The target is an SMI1/KNR4 family protein from Corallococcus.

Target sequence: MAHFQDLTPCSYVREWEPSSLAVGWLERGHAYPQGTVDEKFFKALLRLCGNPWQPPVAFAGIHVCSLCQFAGRLAGTSYFGAGGAAGNANVFIPGETKVFIAPTMIVHYIDAHGYVPPMEFQEAVLKCPEMRSMPYLKAIRALGFSLRVTEPLNPL

Starting minibinder sequence: SEEARRRIRRHRRLMRRYPELVADAREEIEEKIERLERGDPEEVRDVFEFLDDYFDMLLRFYGLQ

Backbone model:
């Protein structure tokens, strides 16, 4: 799994870099803010990550938790069910100037490892329209995010 | 143009075929189609691109055409 410092361009897909900020791309050996988050934020994030919109790109891998001692590959299943996106999806949250991009594994990082995302991400999650709604599409397009990626993702 | 009318007919067909899928956004979709029918050349491309993005987002997710 790739590591990106919070609030830096998300280069997981090259086309995302100009209009995005990475959040929650954690990896063992890299420090991250720790604490607790408000329950309203966590529930809102969980809802958005449960069935996130994805751009039309092909993914070639899954996100595995490197912070877990055991079962890091299965870390996300407890939040999204047995067939859920256990670290194999991303969530795209419109911010004020850029789109925040986080792996859906972020829910596990918060709940199991005490990760505290940046406040501007937390505020954006609380304001985020319903996934795939008209207001959601308007927000994403207004930030100049590329909805039509023609290149495949970098292989893992 | 003929291409524009064809695309408008496709959007209207999708709304009839999947009424529940677009129910929450129906009024705004119809407003945008009416703007296309009035033919403001400066708005036409942006409105078409928006509607295409919207339907692509929904149909791709549900595996529809």
């Amino acid at each position: 799994m790739a590591h990106f410092q919070d609030l830096t361009p998300c280069s997981y897909v090259r086309e995302w870099e100009p209009s995005s900020l990475a959040v929650g791309w954690l990896e063992r050996g890299h420090a991250y803010p720790q604490g607790t988050v408000d329950e309203k934020f966590f529930k809102a994030l969980l809802r958005l990550c449960g069935n996130p919109w994805q751009p039309p790109v092909a993914f070639a891998g899954i996100h595995v938790c490197s912070l877990c001692q055991f079962a890091g590959r299965l870390a996300g299943t407890s939040y999204f069910g047995a067939g859920g996106a256990a670290g194999n999806a991303n969530v795209f949250i419109p911010g004020e100037t850029k789109v925040f991009i986080a792996p859906t594994m972020i829910v596990h990082y918060i709940d199991a490892h005490g990760y505290v995302p940046p406040m501007e991400f937390q505020e954006a999650v609380l304001k985020c329209p319903e996934m795939r709604s008209m207001p959601y599409l308007k927000a994403i397009r207004a930030l100049g995010f590329s909805l039509r990626v023609t290149e495949p993702l970098n292989p893992l | 143009s003929e291409e524009a009318r064809r695309r408008i007919r496709r959007h209207r067909r999708l709304m009839r075929r999947y009424p529940e899928l677009v129910a929450d956004a129906r009024e705004e979709i119809e407003e945008k189609i009416e703007r296309l029918e009035r033919g403001d050349p400066e708005e036409v491309r942006d409105v078409f691109e928006f509607l295409d993005d919207y339907f692509d987002m929904l149909l791709r997710f549900y595996g529809l055409q």

All structures and effects on binding described here are computed, not measured.

Round 1 introduces Ala25→Val, Asp53→Phe and Leu58→Gln into the binder. Ala25, in a loop, rests on target Met134. On helix 3, Asp53 contacts target Leu137 and Leu147 and forms salt bridges with target Arg141 and Arg148, while Leu58 grazes target Arg132. Together, the mutations reduce predicted binding and are dropped. No reliable pose emerges. Losing the salt bridges is a plausible cause, though no mutation is tested alone.

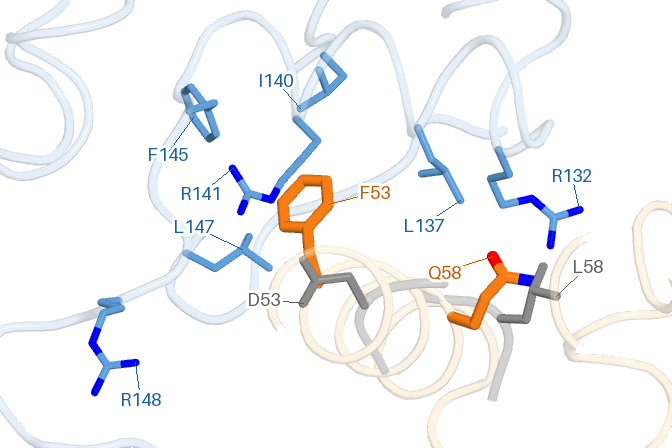
Asp53→Phe and Leu58→Gln near target Arg132, Arg141 and Arg148, with old side chains gray, new ones orange and target residues blue. In every panel, a dashed line is a polar contact in that particular model; only those that persist from model to model count as bonds in the text.

Round 2 combines Ile29→Thr on helix 2 with Met57→Phe and Phe61→Trp on helix 3. Ile29 brushes target Met134, Met57 lies against target Trp53, Arg132 and Leu137, and Phe61 meets target Asn51 and Arg132. The computed result is a decrease in binding, so the starting design stays. The variant cannot be placed with confidence; perhaps the larger rings crowd the interface.

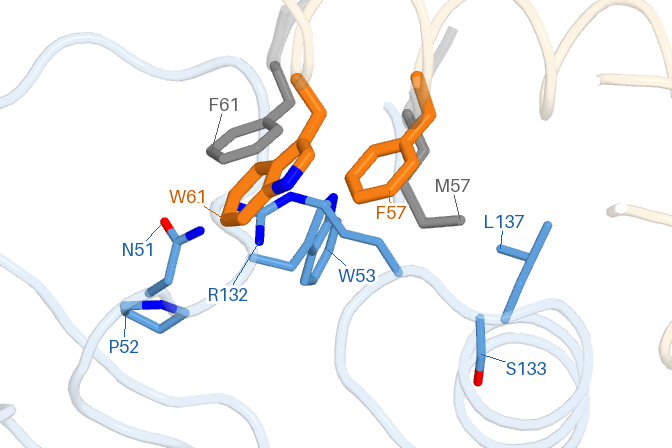
Met57→Phe and Phe61→Trp near target Asn51, Trp53 and Arg132.

Round 3 tests Asp56→Glu, at a helix 3 position without a lasting target contact. As far as predicted binding goes, the mutation is about neutral and is not kept. Glu56 just reaches target Arg148, which gains a salt bridge with binder Asp52, but neither contact appears to add much.

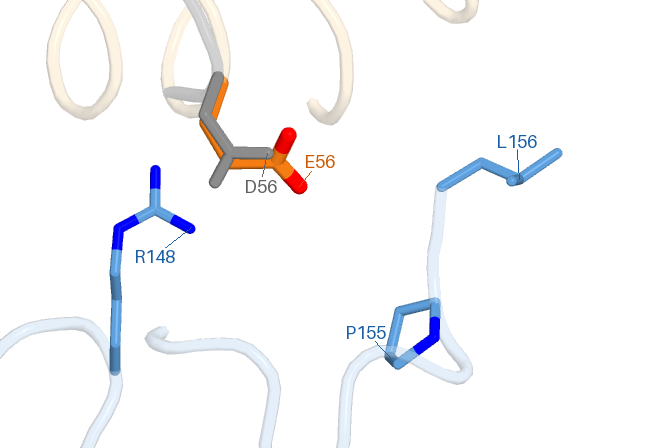
Asp56→Glu near target Arg148, Pro155 and Leu156.

Round 4 joins Asp56→Glu with Asp24→Glu and Leu58→Lys. Neither Asp56 nor the loop residue Asp24 holds a steady target contact, and Leu58 only grazes target Arg132. In silico, the trio should raise affinity, and it becomes the best design so far. Glu24 now lies against target Ser133 and hydrogen bonds to the backbone of target Met134. Lys58 settles on target Arg132, Glu56 brushes target Pro56, and binder Met57 gains contact with target Tyr136. Glutamate's extra methylene may let it reach a backbone NH exposed at the start of a target helix, although the gain belongs to the set.

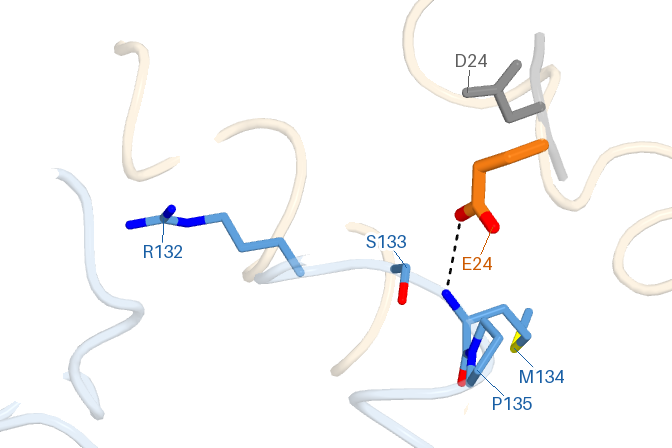
Asp24→Glu near target Ser133 and Met134.

Round 5 makes Glu24→Arg, Glu28→Asp and Glu56→Ser. Glu24 bonds to the target backbone, Glu56 brushes target Pro56, and Glu28, on helix 2, touches target Met134 and pairs with target Lys138. Relative to the best design so far, the set is predicted to strongly disfavor complex formation. No dependable pose is found. Arginine cannot replace glutamate as a hydrogen bond acceptor, and the shorter Asp28 may fall short of its partner.

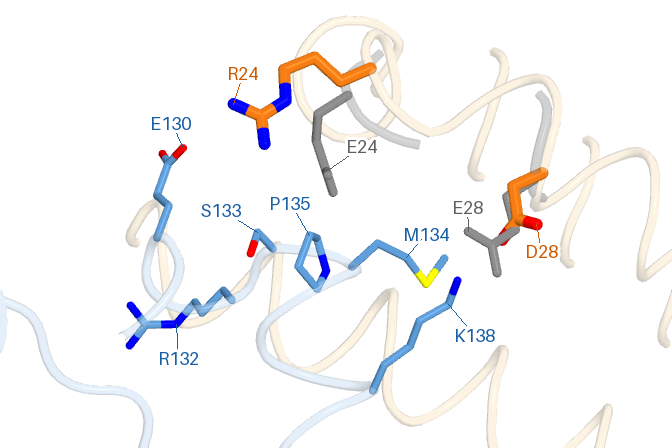
Glu24→Arg and Glu28→Asp near target Met134 and Lys138.

Round 6 tries Glu24→Phe alone, at the contact with target Ser133 and Met134. In this binder, the mutation sharply reduces predicted binding. The pose is uncertain, but a nonpolar ring cannot accept the backbone hydrogen bond, a likely reason for the loss.

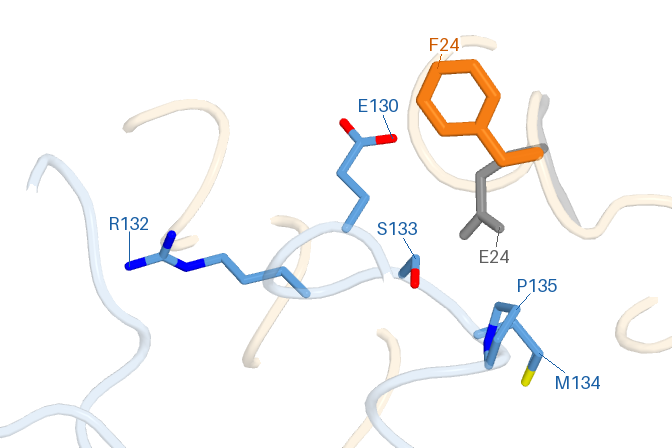
Glu24→Phe near target Ser133, Met134 and Pro135.

Round 7 alters helix 3 with Asp52→Trp, Phe61→Tyr and Tyr62→Asn. Asp52 skims target Arg148, Phe61 rests on target Asn51 and Arg132, and Tyr62 hydrogen bonds to that same asparagine. Computed binding shows a large decrease, with no reliable pose. Disturbing both contacts with target Asn51 could be responsible, as could removing the acid.

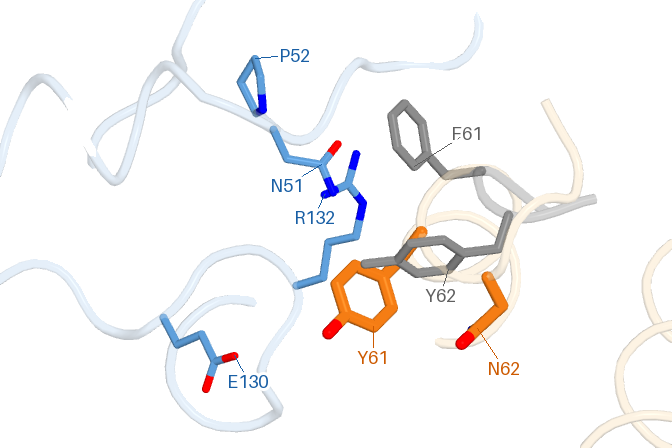
Phe61→Tyr and Tyr62→Asn near target Asn51 and Arg132.

Round 8 makes Glu24→Met, again beside target Ser133 and Met134. For modelled binding, the mutation is highly detrimental, and the binder finds no settled position. Methionine is unbranched and flexible like glutamate, which suggests that reach without the carboxylate is insufficient.

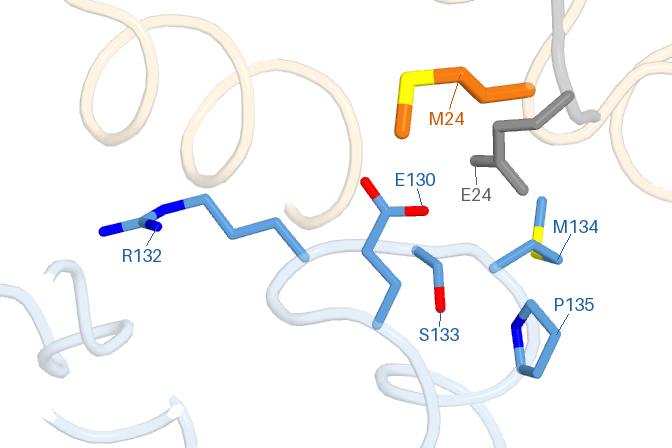
Glu24→Met near target Ser133 and Met134.

Round 9 combines Glu24→Val, Glu28→Ile and Tyr62→Asn, replacing polar partners of target Met134, Lys138 and Asn51, respectively. In silico, these should greatly lower affinity. No trustworthy pose results. The two hydrophobic replacements cannot preserve the backbone bond or the salt bridge, though each mutation's share is unknown.

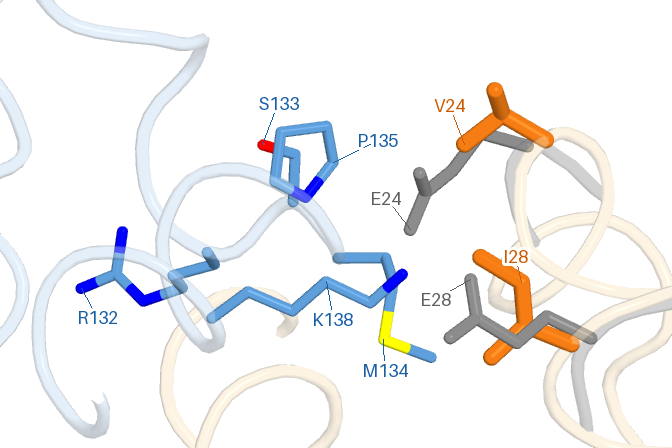
Glu24→Val and Glu28→Ile near target Met134 and Lys138.

Round 10 brings Phe50→Leu, Glu56→Ile and Lys58→Ala to helix 3. Phe50 sits against target Met134, Leu137, Lys138 and Arg141, while Glu56 brushes target Pro56 and Lys58 leans on target Arg132. Compared with the best design so far, the set seems to strongly disfavor the modelled complex. Its new contacts are unresolved, but alanine probably gives up the packing that lysine supplies.

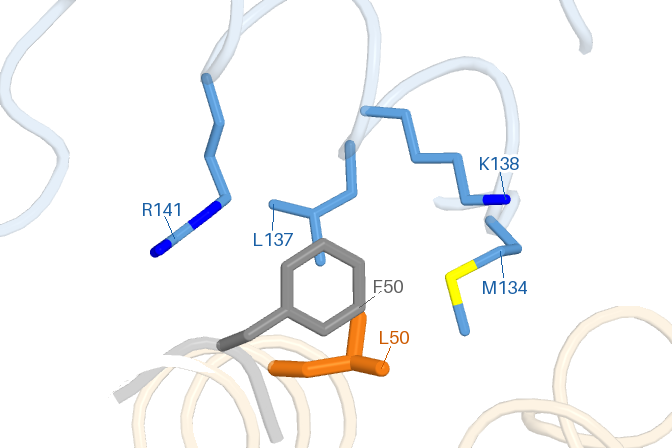
Phe50→Leu near target Met134, Leu137, Lys138 and Arg141.

Round 11 tests Glu24→His at the hydrogen bond to target Met134. In this binder, the mutation greatly reduces predicted binding and leaves the pose undefined. Histidine can form hydrogen bonds, so the site seems to need glutamate's charge or geometry as well as polarity.

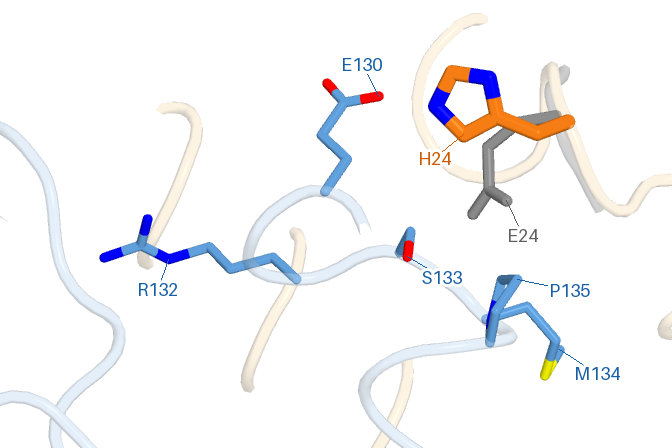
Glu24→His near target Ser133 and Met134.

Round 12 applies Phe50→Leu alone to the round 4 design, where the ring meets target Met134, Leu137, Lys138 and Arg141. The computed result is a large increase in binding, and the mutation is carried forward. Leu50 keeps the same neighbors, but the pose shifts. Binder Ile29 gains packing against target Met134 as binder Glu28 loses it, and binder Arg60 hydrogen bonds to the backbone of target Pro56. Binder Met57 leaves target Tyr136, and binder Lys32 approaches the like-charged target Lys138.

The smaller leucine may let the helices seat more comfortably, outweighing these costs. The loss in round 10 thus appears to depend on Glu56→Ile, Lys58→Ala or both.

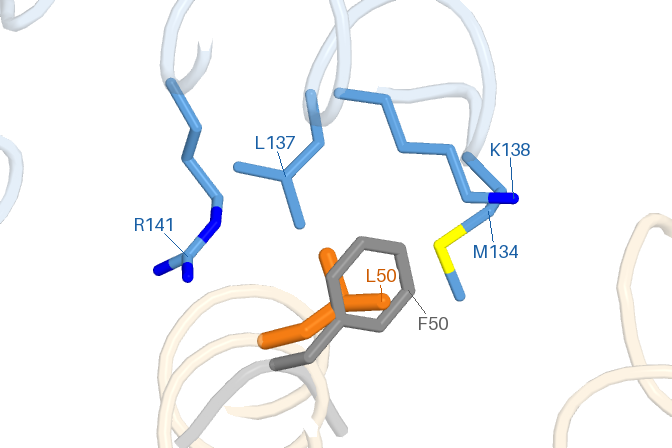
Phe50→Leu beside target Met134, Leu137, Lys138 and Arg141.

Round 13 repeats Glu24→Met in this new background, where Glu24 still engages target Ser133 and Met134. As far as predicted binding goes, it is very detrimental. Met24 holds no lasting contact, binder Ile29 leaves target Met134, binder Arg60 loses its bond to target Pro56, and binder Asp46 loses a salt bridge with target Arg141. Glu24 probably helps anchor the wider interface.

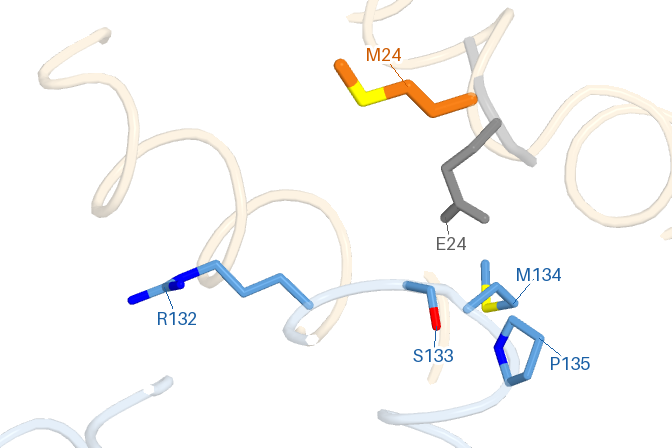
Glu24→Met near target Arg132, Ser133 and Met134.

Round 14 makes Glu3→Lys on helix 1, where the glutamate touches target Asn154. In silico, this should lower affinity considerably. Lys3 finds no steady partner. Binder Glu24 loses its packing on target Ser133, and binder Ala25 and Ile29 leave target Met134, although binder Glu28 gains packing. The charge reversal may be unwelcome near so basic a target surface.

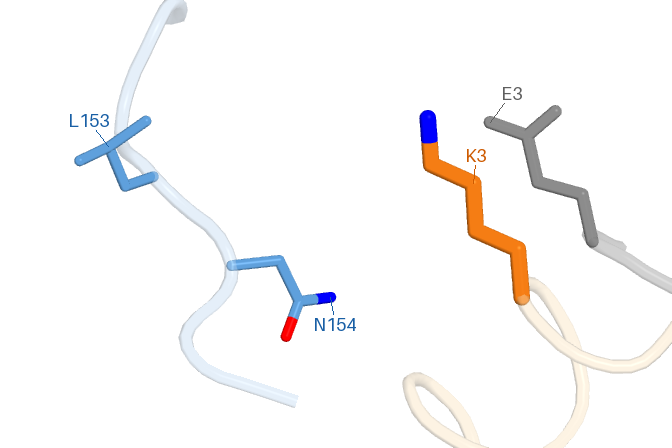
Glu3→Lys near target Leu153 and Asn154.

Round 15 tries Leu50→Asn amid target Met134, Leu137, Lys138 and Arg141. Relative to the best design so far, it is predicted to heavily disfavor complex formation. No reliable pose remains. Asparagine resembles leucine in shape, but its amide is probably costly to bury against nonpolar side chains.

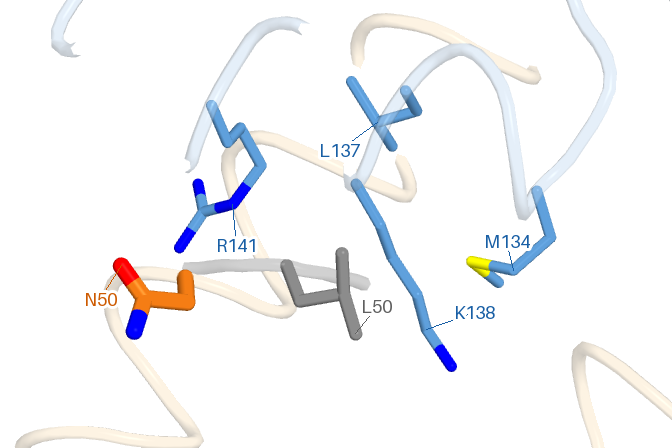
Leu50→Asn near target Met134 and Leu137.

Round 16 makes Phe61→Lys, replacing the ring that rests on target Asn51 and Arg132. In this binder, the mutation greatly reduces expected binding. Lys61 holds no steady contact, the pose shifts, and binder Ile29, Asp46 and Arg60 lose interactions. Lost ring packing and repulsion from the target arginine may both contribute.

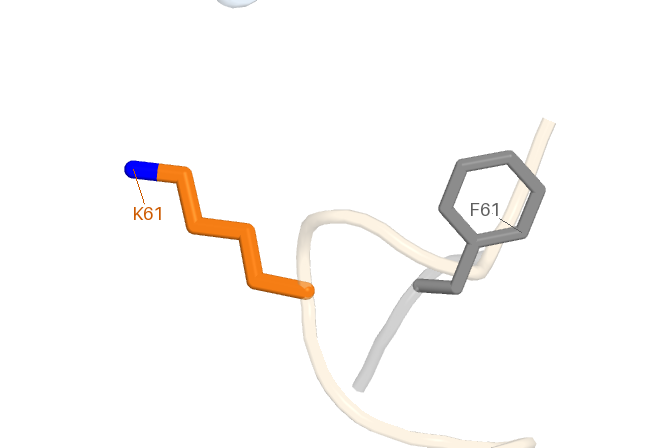
Phe61→Lys in the binder.

Round 17 tests Asp52→Gln on helix 3, where the aspartate now has no persistent target contact. Computed binding falls steeply, and the pose becomes uncertain. Direct contacts do not explain this, though the negative charge may attract target Arg148 from a distance.

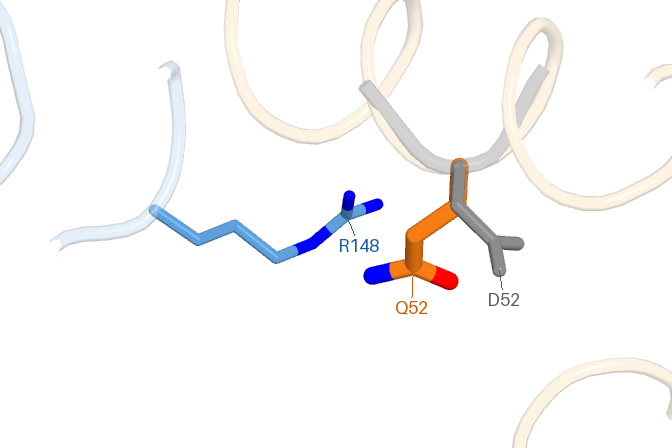
Asp52→Gln near target Arg148.

Round 18 makes Val44→Leu at a loop position with no persistent target contact. For predicted binding, the mutation is beneficial, and it is kept. Leu44 has no steady target contact either, while binder Asp46 loses its salt bridge with target Arg141 and binder Arg60 its bond to target Pro56. The contacts leave this gain unexplained.

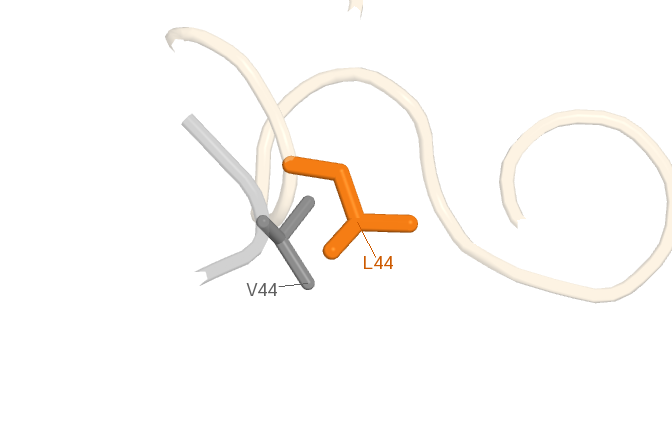
Val44→Leu in the binder.

The best design overall carries Asp24→Glu, Val44→Leu, Phe50→Leu, Asp56→Glu and Leu58→Lys. Its interface is confidently modelled, and it is predicted to bind far better than the starting design.

Final sequence: SEEARRRIRRHRRLMRRYPELVAEAREEIEEKIERLERGDPEELRDVFELLDDYFEMKLRFYGLQ

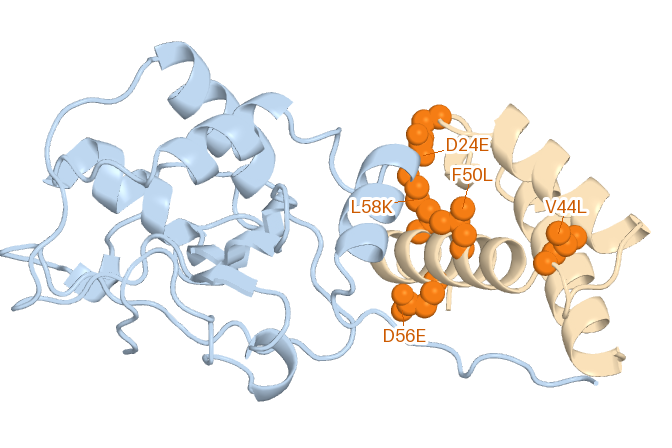
The final complex, with the target pale blue, the binder pale orange and side chains that differ from the start as orange spheres.

The predictions favor a binder that covers target Met134 and Leu137 with nonpolar side chains and offers acids to the surrounding basic residues. At binder position 50, leucine is preferred to both the larger phenylalanine and the polar asparagine, with binder Ala25, Ile29, Tyr54 and Met57 completing the patch. Position 24 favors glutamate, which bonds to the backbone of target Met134, and position 61 favors phenylalanine over lysine.

Around this core, binder Glu28 pairs with target Lys138, and binder Asp53 with target Arg141 and Arg148. Binder Lys58 bonds to the backbone of target Arg132, and binder Glu56 rests on target Val149, although the case for these four binder residues comes from combined mutations. The predictions argue against replacing Glu24, putting polar groups at position 50, placing lysine at position 3 or 61, and neutralizing Asp52, even though it lacks a steady partner.